The target is an acyl-CoA thioesterase from an Actinomycetes bacterium, possibly one domain of a longer protein. The binder is a nanobody, a single antibody domain with three variable loops (CDR1 to CDR3) on a conserved framework. Both chains are numbered sequentially from the first residue shown.

Target sequence: MAFRQLHRVRYVECDMQGVMHNSQYLAVIDDAVDVWTHPVLEQCIASGWDFMVKRADIVWHGPARHADVLQLELDVRRWGTSSFEVGVEAIVLADGLRCVSATVTYVGVDLENRRAAAVPGFVRAHLS

Starting binder sequence: QVQLVESGGGLVQAGGSLRLSCAASGSIIFGGHPGWYRQAPGKQRELVAAIPSRGGSLYADSVKGRFTISRDNAKNTVYLQMNSLKPGDTAVYYCNLLRVEFDDLKFYWGQGTQVTVSS

Computed backbone of the complex, before any changes:
């Protein structure tokens, strides 16, 4: 099941025309992933496993404006050996207008051995 | 190019404290994830502390409660506060920065700073 989050577009996130800055979508997406992964964060830390953004591909389909509510849906689209790809779909809730679609690729790392590492089973189970 | 310079090592009596610093120079350092590692004579290098990407802190069991890792992003500096030092903490301490560069994981290392804890 996909992870869902709502985000109200804030004044500080917008340009002078009241349109959400393109760069702010990355911050909103990062926050959604943070919220989604938070329940397993302590276990990740205890196991010495971490993950980092490797790549982000974003398509802006239409604007969001101050006070719009974005509905974000996140799911894992692909599992690699030591990576995973999160698909993101963002719409303006009130009118269903498509806003952003994105793919963010994360790479796992074993901090003890300083190498790329497979996604732990407990993380994979949580994000599935 | 990222370069890491450790400082703050030295000789200290058991029960004492030291604060290690690791200054990053060269290119801007804001996406890296720092850690401290140590290597005692005849032993393999081990993780001491790290700041994972999503926050929190990771500590080796042998130092938990005594050591604290922190960072000051404005100064591009990472610290290791070491309290209640024991002779077993004697080692060369290395600062490390983990980044993703050119589609790959990259670890940058300092030259190390010696910490010696006497009885």
């Amino acid at each position: 099941m996909a992870f869902r989050q709502l985000h109200r577009v804030r004044y500080v996130e917008c340009d002078m025309q009241g349109v959400m800055h393109n760069s702010q979508y990355l911050a909103v997406i990062d926050d959604a992933v943070d919220v989604w992964t938070h329940p397993v964060l302590e276990q990740c830390i205890a196991s010495g496993w971490d993950f980092m953004v490797k790549r982000a591909d974003i398509v802006w389909h239409g604007p969001a404006r101050h006070a719009d509510v974005l509905q974000l849906e996140l799911d894992v689209r692909r599992w690699g050996t030591s990576s995973f790809e999160v698909g993101v779909e963002a719409i303006v809730l009130a009118d269903g207008l498509r806003c952003v679609s994105a793919t963010v690729t994360y790479v796992g790392v074993d901090l003890e051995n300083r190498r790329a590492a497979a996604v732990p089973g407990f993380v994979r189970a949580h994000l599935s | 190019q990222v370069q890491l310079v450790e400082s703050g090592g030295g000789l200290v009596q058991a029960g004492g404290s030291l604060r290690l610093s690791c200054a990053a120079s060269g290119s801007i350092i804001f996406g890296g994830h720092p850690g401290w590692y140590r290597q005692a004579p005849g032993k393999q290098r081990e993780l001491v502390a790290a700041i994972p990407s999503r926050g929190g802190s990771l500590y080796a069991d042998s130092v938990k409660g005594r050591f604290t890792i922190s960072r000051d992003n404005a100064k591009n500096t990472v610290y290791l506060q070491m309290n209640s030092l024991k002779p077993g903490d004697t080692a060369v301490y290395y600062c490390n920065l983990l980044r993703v560069e050119f589609d790959d994981l990259k670890f940058y290392w300092g030259q190390g700073t010696q910490v010696t804890v006497s009885s």

The target site is mixed in character. Helix residues Asp30 and Asp34 supply negative charge, with Leu41 and Ile45 nearby. Strand residues Met52, Val107 and Val109 offer an apolar surface, while Lys54, Arg114 and Arg115 bring positive charge. In the starting design, CDR2 meets the acidic side through Arg54 and Ser53, CDR3 covers the apolar strands through Leu98, Val100 and Leu105, and framework residues Tyr37 and Trp109 reach Arg114.

Every structure and outcome here is computed, not measured, and may be mistaken.

## Step 1: G56R

This replacement puts a long, positive side chain in CDR2, where the binder has glycine. The result is a poorer predicted binder, and the starting design stays the current lead. Gly56 only grazes the target's Ile45; Arg56 packs against Ile45 and forms a salt bridge with Glu42. Those added contacts do not explain the decline.

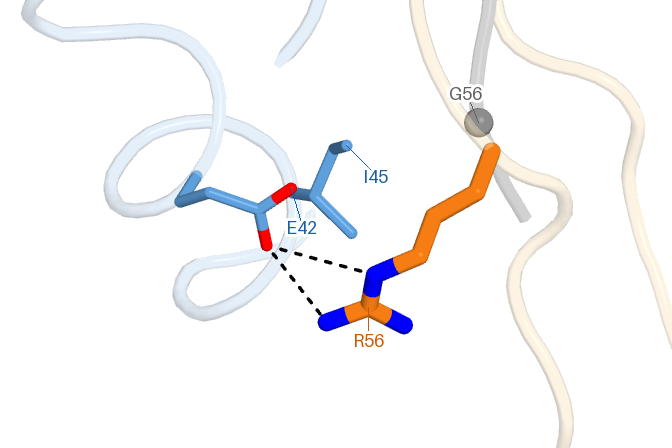
G56R in close-up, with the old side chain gray, the new one orange, and the target's Glu42 and Ile45 blue. Here and below, any dashes link polar atoms that lie close in one sampled model; the discussion ignores those that don't recur across predictions.

## Step 2: S57Q and L58K

Two neighboring CDR2 residues change together. The pair is a better predicted binder and becomes the current lead. Gln57, like Ser57, merely brushes Ile45. At 58, leucine has only marginal contact with the target, whereas Lys58 packs on Ile45 and its side chain hydrogen-bonds to the backbone of Ala46. A plausible reason is that lysine combines a long carbon chain with a polar end, though the two replacements are not tested apart.

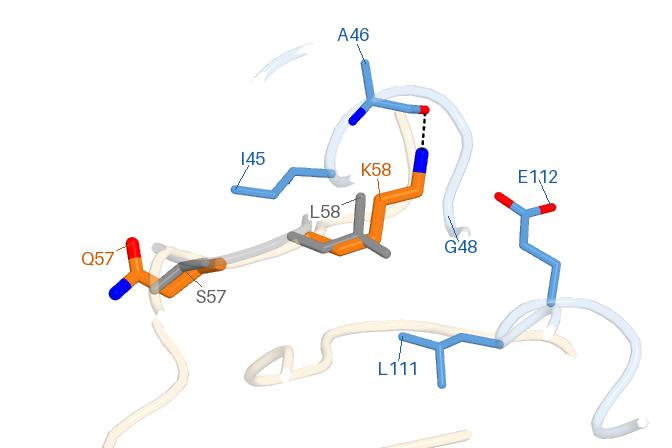
S57Q and L58K beside the target's Ile45, Ala46, Gly48, Leu111 and Glu112.

## Step 3: R54Y and G55R

Here the positive charge in CDR2 moves along by one residue. The variant is a far poorer predicted binder, so the lead from step 2 stands. Arg54 forms salt bridges with the target's Asp30 and Asp34 and packs on Leu41 and Phe51; Tyr54 barely meets the two aspartates. Arg55 packs on Phe51 instead, and Ser53 loses its hydrogen bonds to Asp50 and Phe51. Tyrosine's lack of positive charge probably matters, but the shared change leaves the blame undivided.

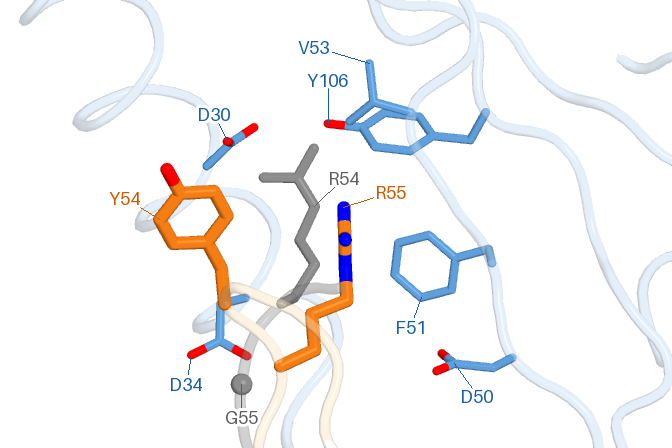
R54Y and G55R near the target's Asp30, Asp34, Asp50, Phe51, Val53 and Tyr106, with the old binder laid onto the new pose.

## Step 4: V100I and L105K

Both replacements fall in CDR3, one enlarging an apolar side chain and the other introducing a charge. Together they make a far poorer predicted binder, and the current lead is unchanged. In that lead, Val100 packs on Met52 and Lys54, and Leu105 on Val107, Val109 and Ala116. The variant's binding position cannot be modelled with confidence, so its new contacts are unknown. A charged lysine is likely ill suited to the apolar surface under residue 105, but V100I is not separated from it.

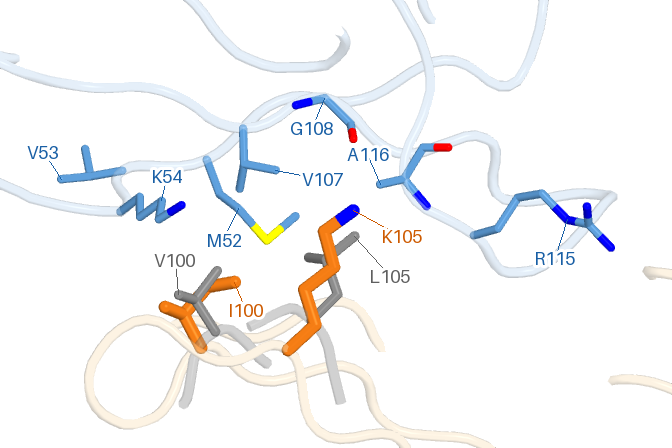
V100I and L105K laid onto the earlier design's pose, near the target's Met52, Lys54, Val107 and Ala116.

## Step 5: R54I and F107D

One replacement removes a charge from CDR2; the other adds one to CDR3. The outcome is a far poorer predicted binder, leaving the step 2 design in the lead. Ile54 packs on Val33, Asp34, Phe51 and Tyr106 but cannot keep arginine's salt bridges with Asp30 and Asp34. Asp107 gains a salt bridge with Arg114, where Phe107 only packs. The whole binder also shifts, and Tyr37 loses its contacts with Leu111 and Arg114. Losing the charge at 54 may contribute, but the combined change proves neither replacement responsible.

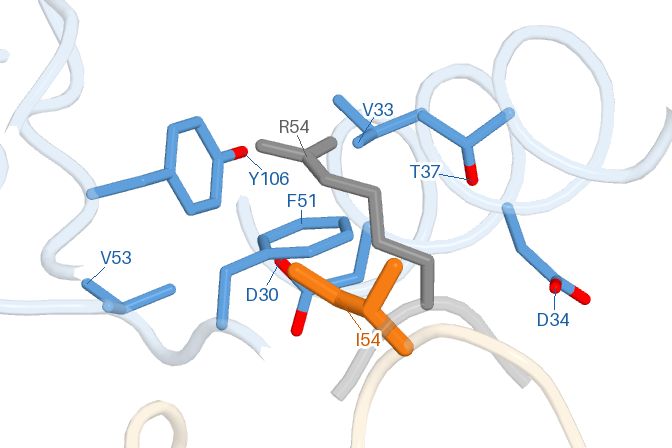
R54I near the target's Asp30, Asp34, Phe51 and Tyr106, with the old binder laid onto the new pose.

## Step 6: H33A, P52G and D104E

These replacements trim one side chain in CDR1 and one in CDR2, and lengthen an acidic one in CDR3. The variant is about an equal predicted binder, and the current lead is kept. His33 packs on Met52; Ala33 instead uses its backbone to hydrogen-bond with Arg114. Pro52 gives up its packing on Ile45, and Lys58 loses its contacts with Ile45 and Ala46. Residue 104 has no steady contact either way. Gains and losses may offset one another, but the contacts cannot settle that.

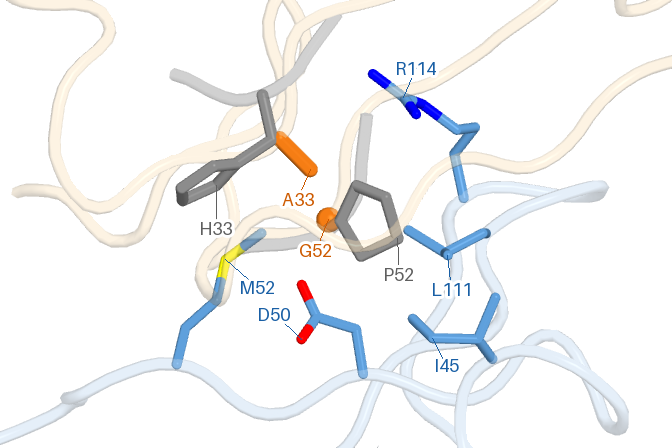
H33A and P52G near the target's Ile45, Asp50, Met52, Leu111 and Arg114.

## Step 7: H33I and D103G

CDR1 receives an apolar side chain while CDR3 loses an acidic one. This is a better predicted binder and the new current lead. Ile33 packs on Asp50, Met52 and Leu111, and its backbone hydrogen-bonds to Arg114; His33 packs on Met52 alone. Asp103 packs on Lys54, which Gly103 hardly meets. The apolar side chain at 33 may suit Met52 and Leu111, but its effect is not isolated from that of D103G.

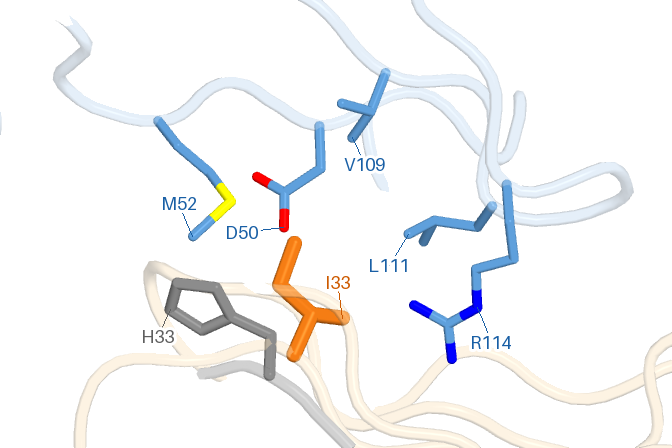
H33I near the target's Asp50, Met52, Val109, Leu111 and Arg114.

## Step 8: F107N

A single replacement exchanges a large aromatic side chain in CDR3 for a small polar one. It yields a better predicted binder, which becomes the current lead. In the step 7 design, Phe107 only skims Arg114, while Asn107's side chain hydrogen-bonds to that residue's backbone. Leu105 also trades packing on Val107 for packing on Arg115. Asparagine's polarity is a likely advantage here, since phenylalanine's side chain cannot form such a hydrogen bond.

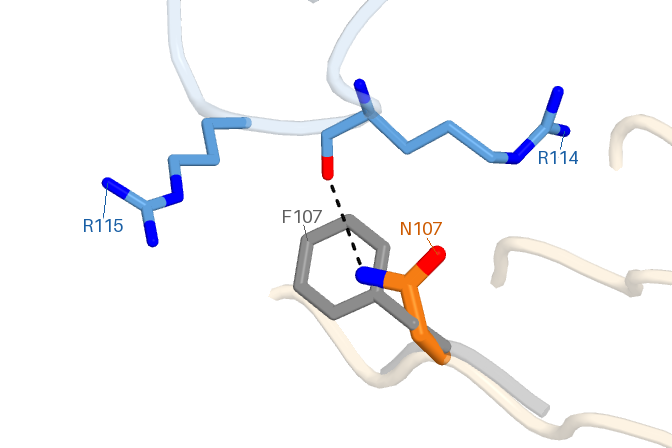
F107N beside the target's Arg114 and Arg115.

## Step 9: L98E and L105N

Two CDR3 leucines give way to polar residues, one of them charged. The pair is a far poorer predicted binder, and the lead remains the step 8 design. Leu98 packs on Met52, Val109 and Arg114; Leu105 packs on Val109, Arg115 and Ala116. With both replaced, the model offers no dependable placement. Polar side chains probably fit poorly against Met52, Val109 and Ala116, although the separate costs are unknown.

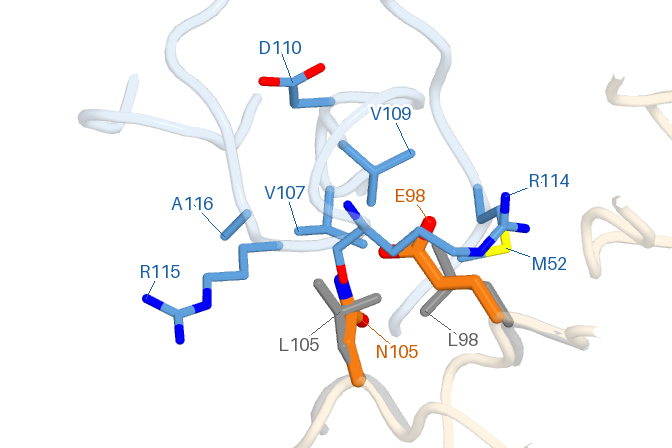
L98E and L105N laid onto the earlier design's pose, near the target's Met52, Val109, Arg114 and Ala116.

## Step 10: I33V and P52G

Both replacements make a side chain smaller, in CDR1 and CDR2. Predicted binding is poorer, so the current lead does not change. Val33 still packs on Met52 but loses Ile33's contacts with Asp50 and Leu111 and the backbone hydrogen bond to Arg114. Gly52 only touches the edge of Ile45, on which Pro52 packs. The contacts thin at both positions, without showing which loss matters.

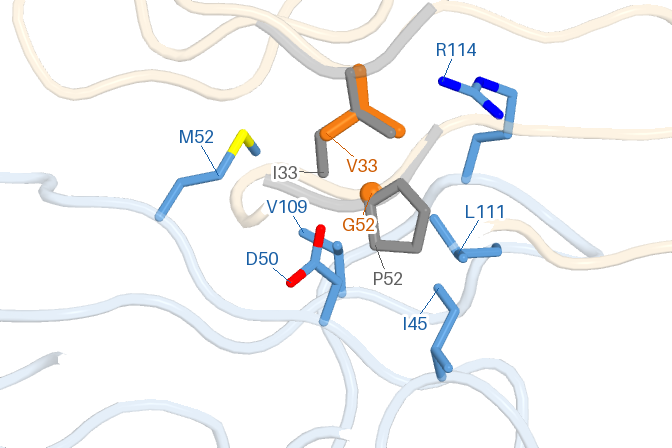
I33V and P52G near the target's Ile45, Asp50, Met52, Leu111 and Arg114.

## Step 11: I33V, G56D and L98S

This step touches all three variable loops. It gives a poorer predicted binder, and the step 8 design still leads. Val33 keeps its packing on Met52 and its backbone hydrogen bond to Arg114. Asp56, like Gly56, only grazes Ile45. Ser98 gains a hydrogen bond to Arg114 but loses leucine's packing on Met52 and Val109. Small, polar serine may leave that apolar surface poorly covered, though the other replacements could also contribute.

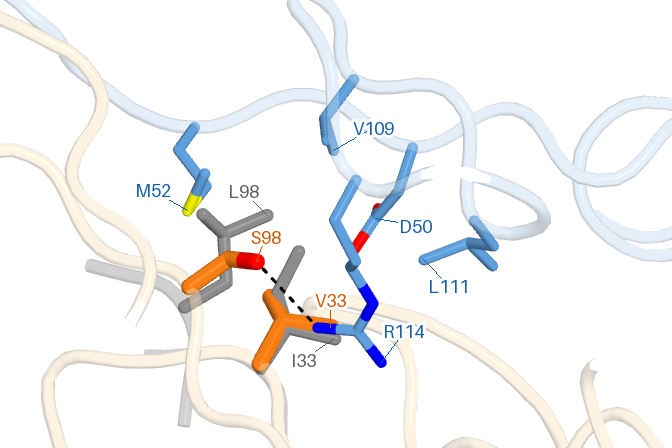
I33V and L98S near the target's Asp50, Met52, Val109, Leu111 and Arg114.

## Step 12: P34E, N96D and N107D

Three acidic residues enter together, one in CDR1 and two in CDR3. The variant is a poorer predicted binder, and the current lead holds. Asp96 and Asp107 each form a salt bridge with Arg114, replacing hydrogen bonds made by the asparagines. Pro34 barely reaches Arg114, and Glu34 has no steady contact. The new salt bridges do not account for the decline, nor does the step identify a responsible replacement.

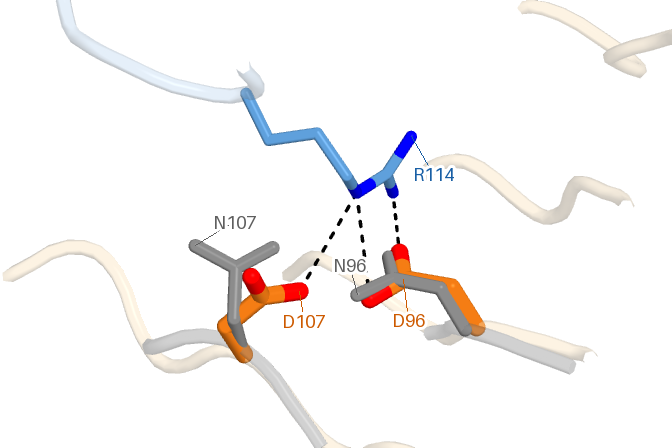
N96D and N107D around the target's Arg114.

## Step 13: R54F

CDR2 exchanges its positive arginine for an aromatic residue, with nothing else altered. It is a poorer predicted binder, and the step 8 lead stands. Phe54 retains the packing on Leu41 and Phe51 but loses the salt bridges to Asp30 and Asp34. Because this replacement stands alone, it supports the inference that arginine's charge matters here beyond the apolar contact.

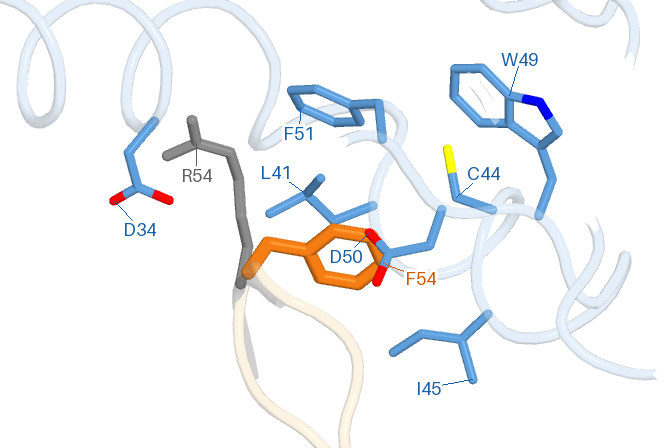
R54F near the target's Asp34, Leu41, Asp50 and Phe51.

## Step 14: P34S and L98Y

CDR1 gains a small polar residue and CDR3 a large aromatic one. The combination is a poorer predicted binder, leaving the lead unchanged. Tyr98 keeps leucine's packing on Met52, Val109 and Arg114, and its side chain adds a hydrogen bond to the Arg114 backbone. Yet Asn107 loses its own bond there, and Leu105 no longer packs on Arg115. Tyrosine's bulk may disturb its neighbors, but P34S changes at the same time.

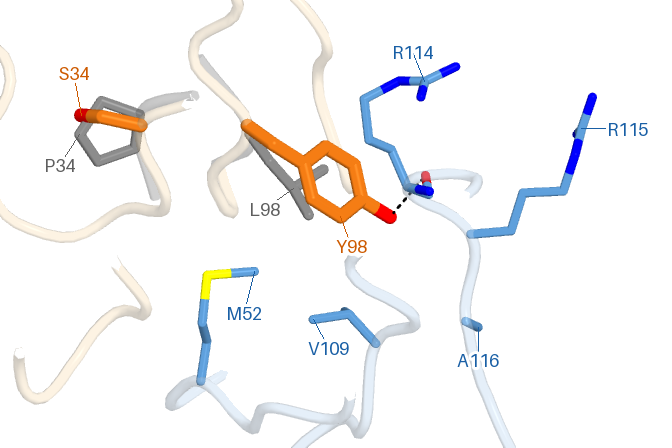
P34S and L98Y near the target's Met52, Val109, Arg114, Arg115 and Ala116.

## Step 15: I33A, P34L and N107D

Two neighboring CDR1 residues change along with one in CDR3. The result is a better predicted binder and takes over as the current lead. Ala33 barely touches Asp50, Met52 and Leu111, and Leu34 has no steady contact. Asp107 replaces asparagine's hydrogen bond with packing and a salt bridge to Arg114, while Pro52 moves from Ile45 to Asp50 and Leu111. The opposite charges at 107 and Arg114 may help, but step 12 has the same pairing and a poorer outcome, so the credit stays shared.

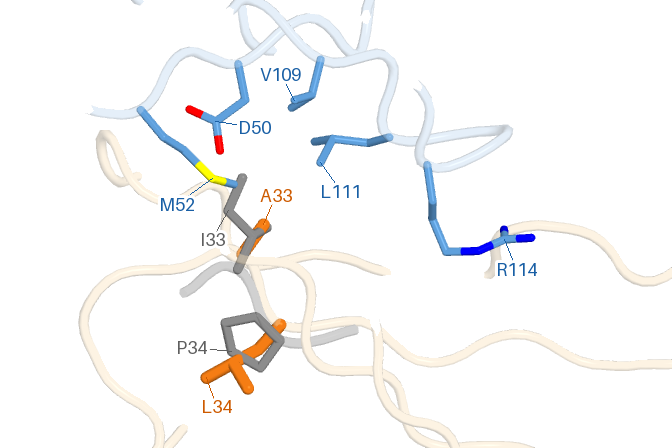
I33A and P34L near the target's Asp50, Met52, Val109, Leu111 and Arg114.

## The overall best design

The step 15 design is the overall best, a far better predicted binder than the starting design. It carries H33A, P34L, S57Q, L58K, D103G and F107D.

Final binder sequence: QVQLVESGGGLVQAGGSLRLSCAASGSIIFGGALGWYRQAPGKQRELVAAIPSRGGQKYADSVKGRFTISRDNAKNTVYLQMNSLKPGDTAVYYCNLLRVEFGDLKDYWGQGTQVTVSS

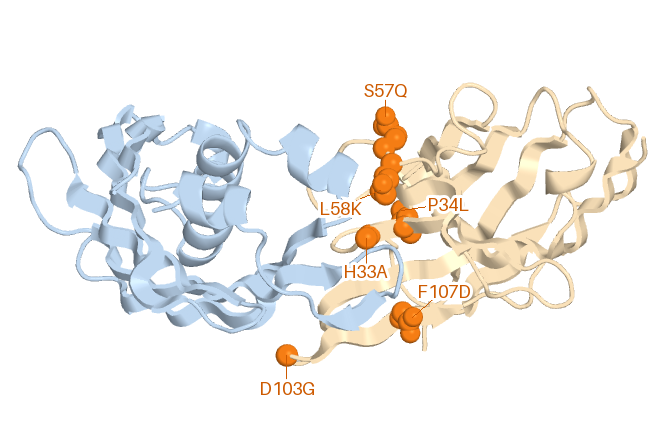
The whole final complex, with the target pale blue, the binder pale orange, and the side chains that differ from the start shown as orange spheres.

## What this target wants from a binder

The predictions favor a positive side chain at binder position 54, facing the target's Asp30 and Asp34. Arginine is the best residue tried there: phenylalanine alone is poorer, and the variants with tyrosine or isoleucine, each paired with another replacement, are far poorer. Nearby, Ser53 holds Asp50 and Phe51 through hydrogen bonds in the final model, but no replacement tests it. Lysine at 58 is favored for reaching Ile45 and the Ala46 backbone, with the caution that it arrives alongside S57Q.

In CDR3, the predictions favor leucine at 98 and 105, against the apolar surface that includes Met52, Val109 and Ala116. Polar or charged replacements there are best avoided, and tyrosine at 98 brings no gain, though all of these were tested in combinations. Position 107 favors a small polar residue over phenylalanine near Arg114. Asparagine earns that on its own; aspartate appears in the best design but also in poorer ones.

Position 33 gives no simple rule: isoleucine and alanine both occur in improved designs, while valine occurs only in poorer ones, always with other changes. Added contacts are not a sufficient guide either, since G56R gains a salt bridge and still loses ground. What the predictions favor overall is matching each region's character: positive charge toward the acidic helix, apolar side chains over the strands, and a small polar group beside Arg114.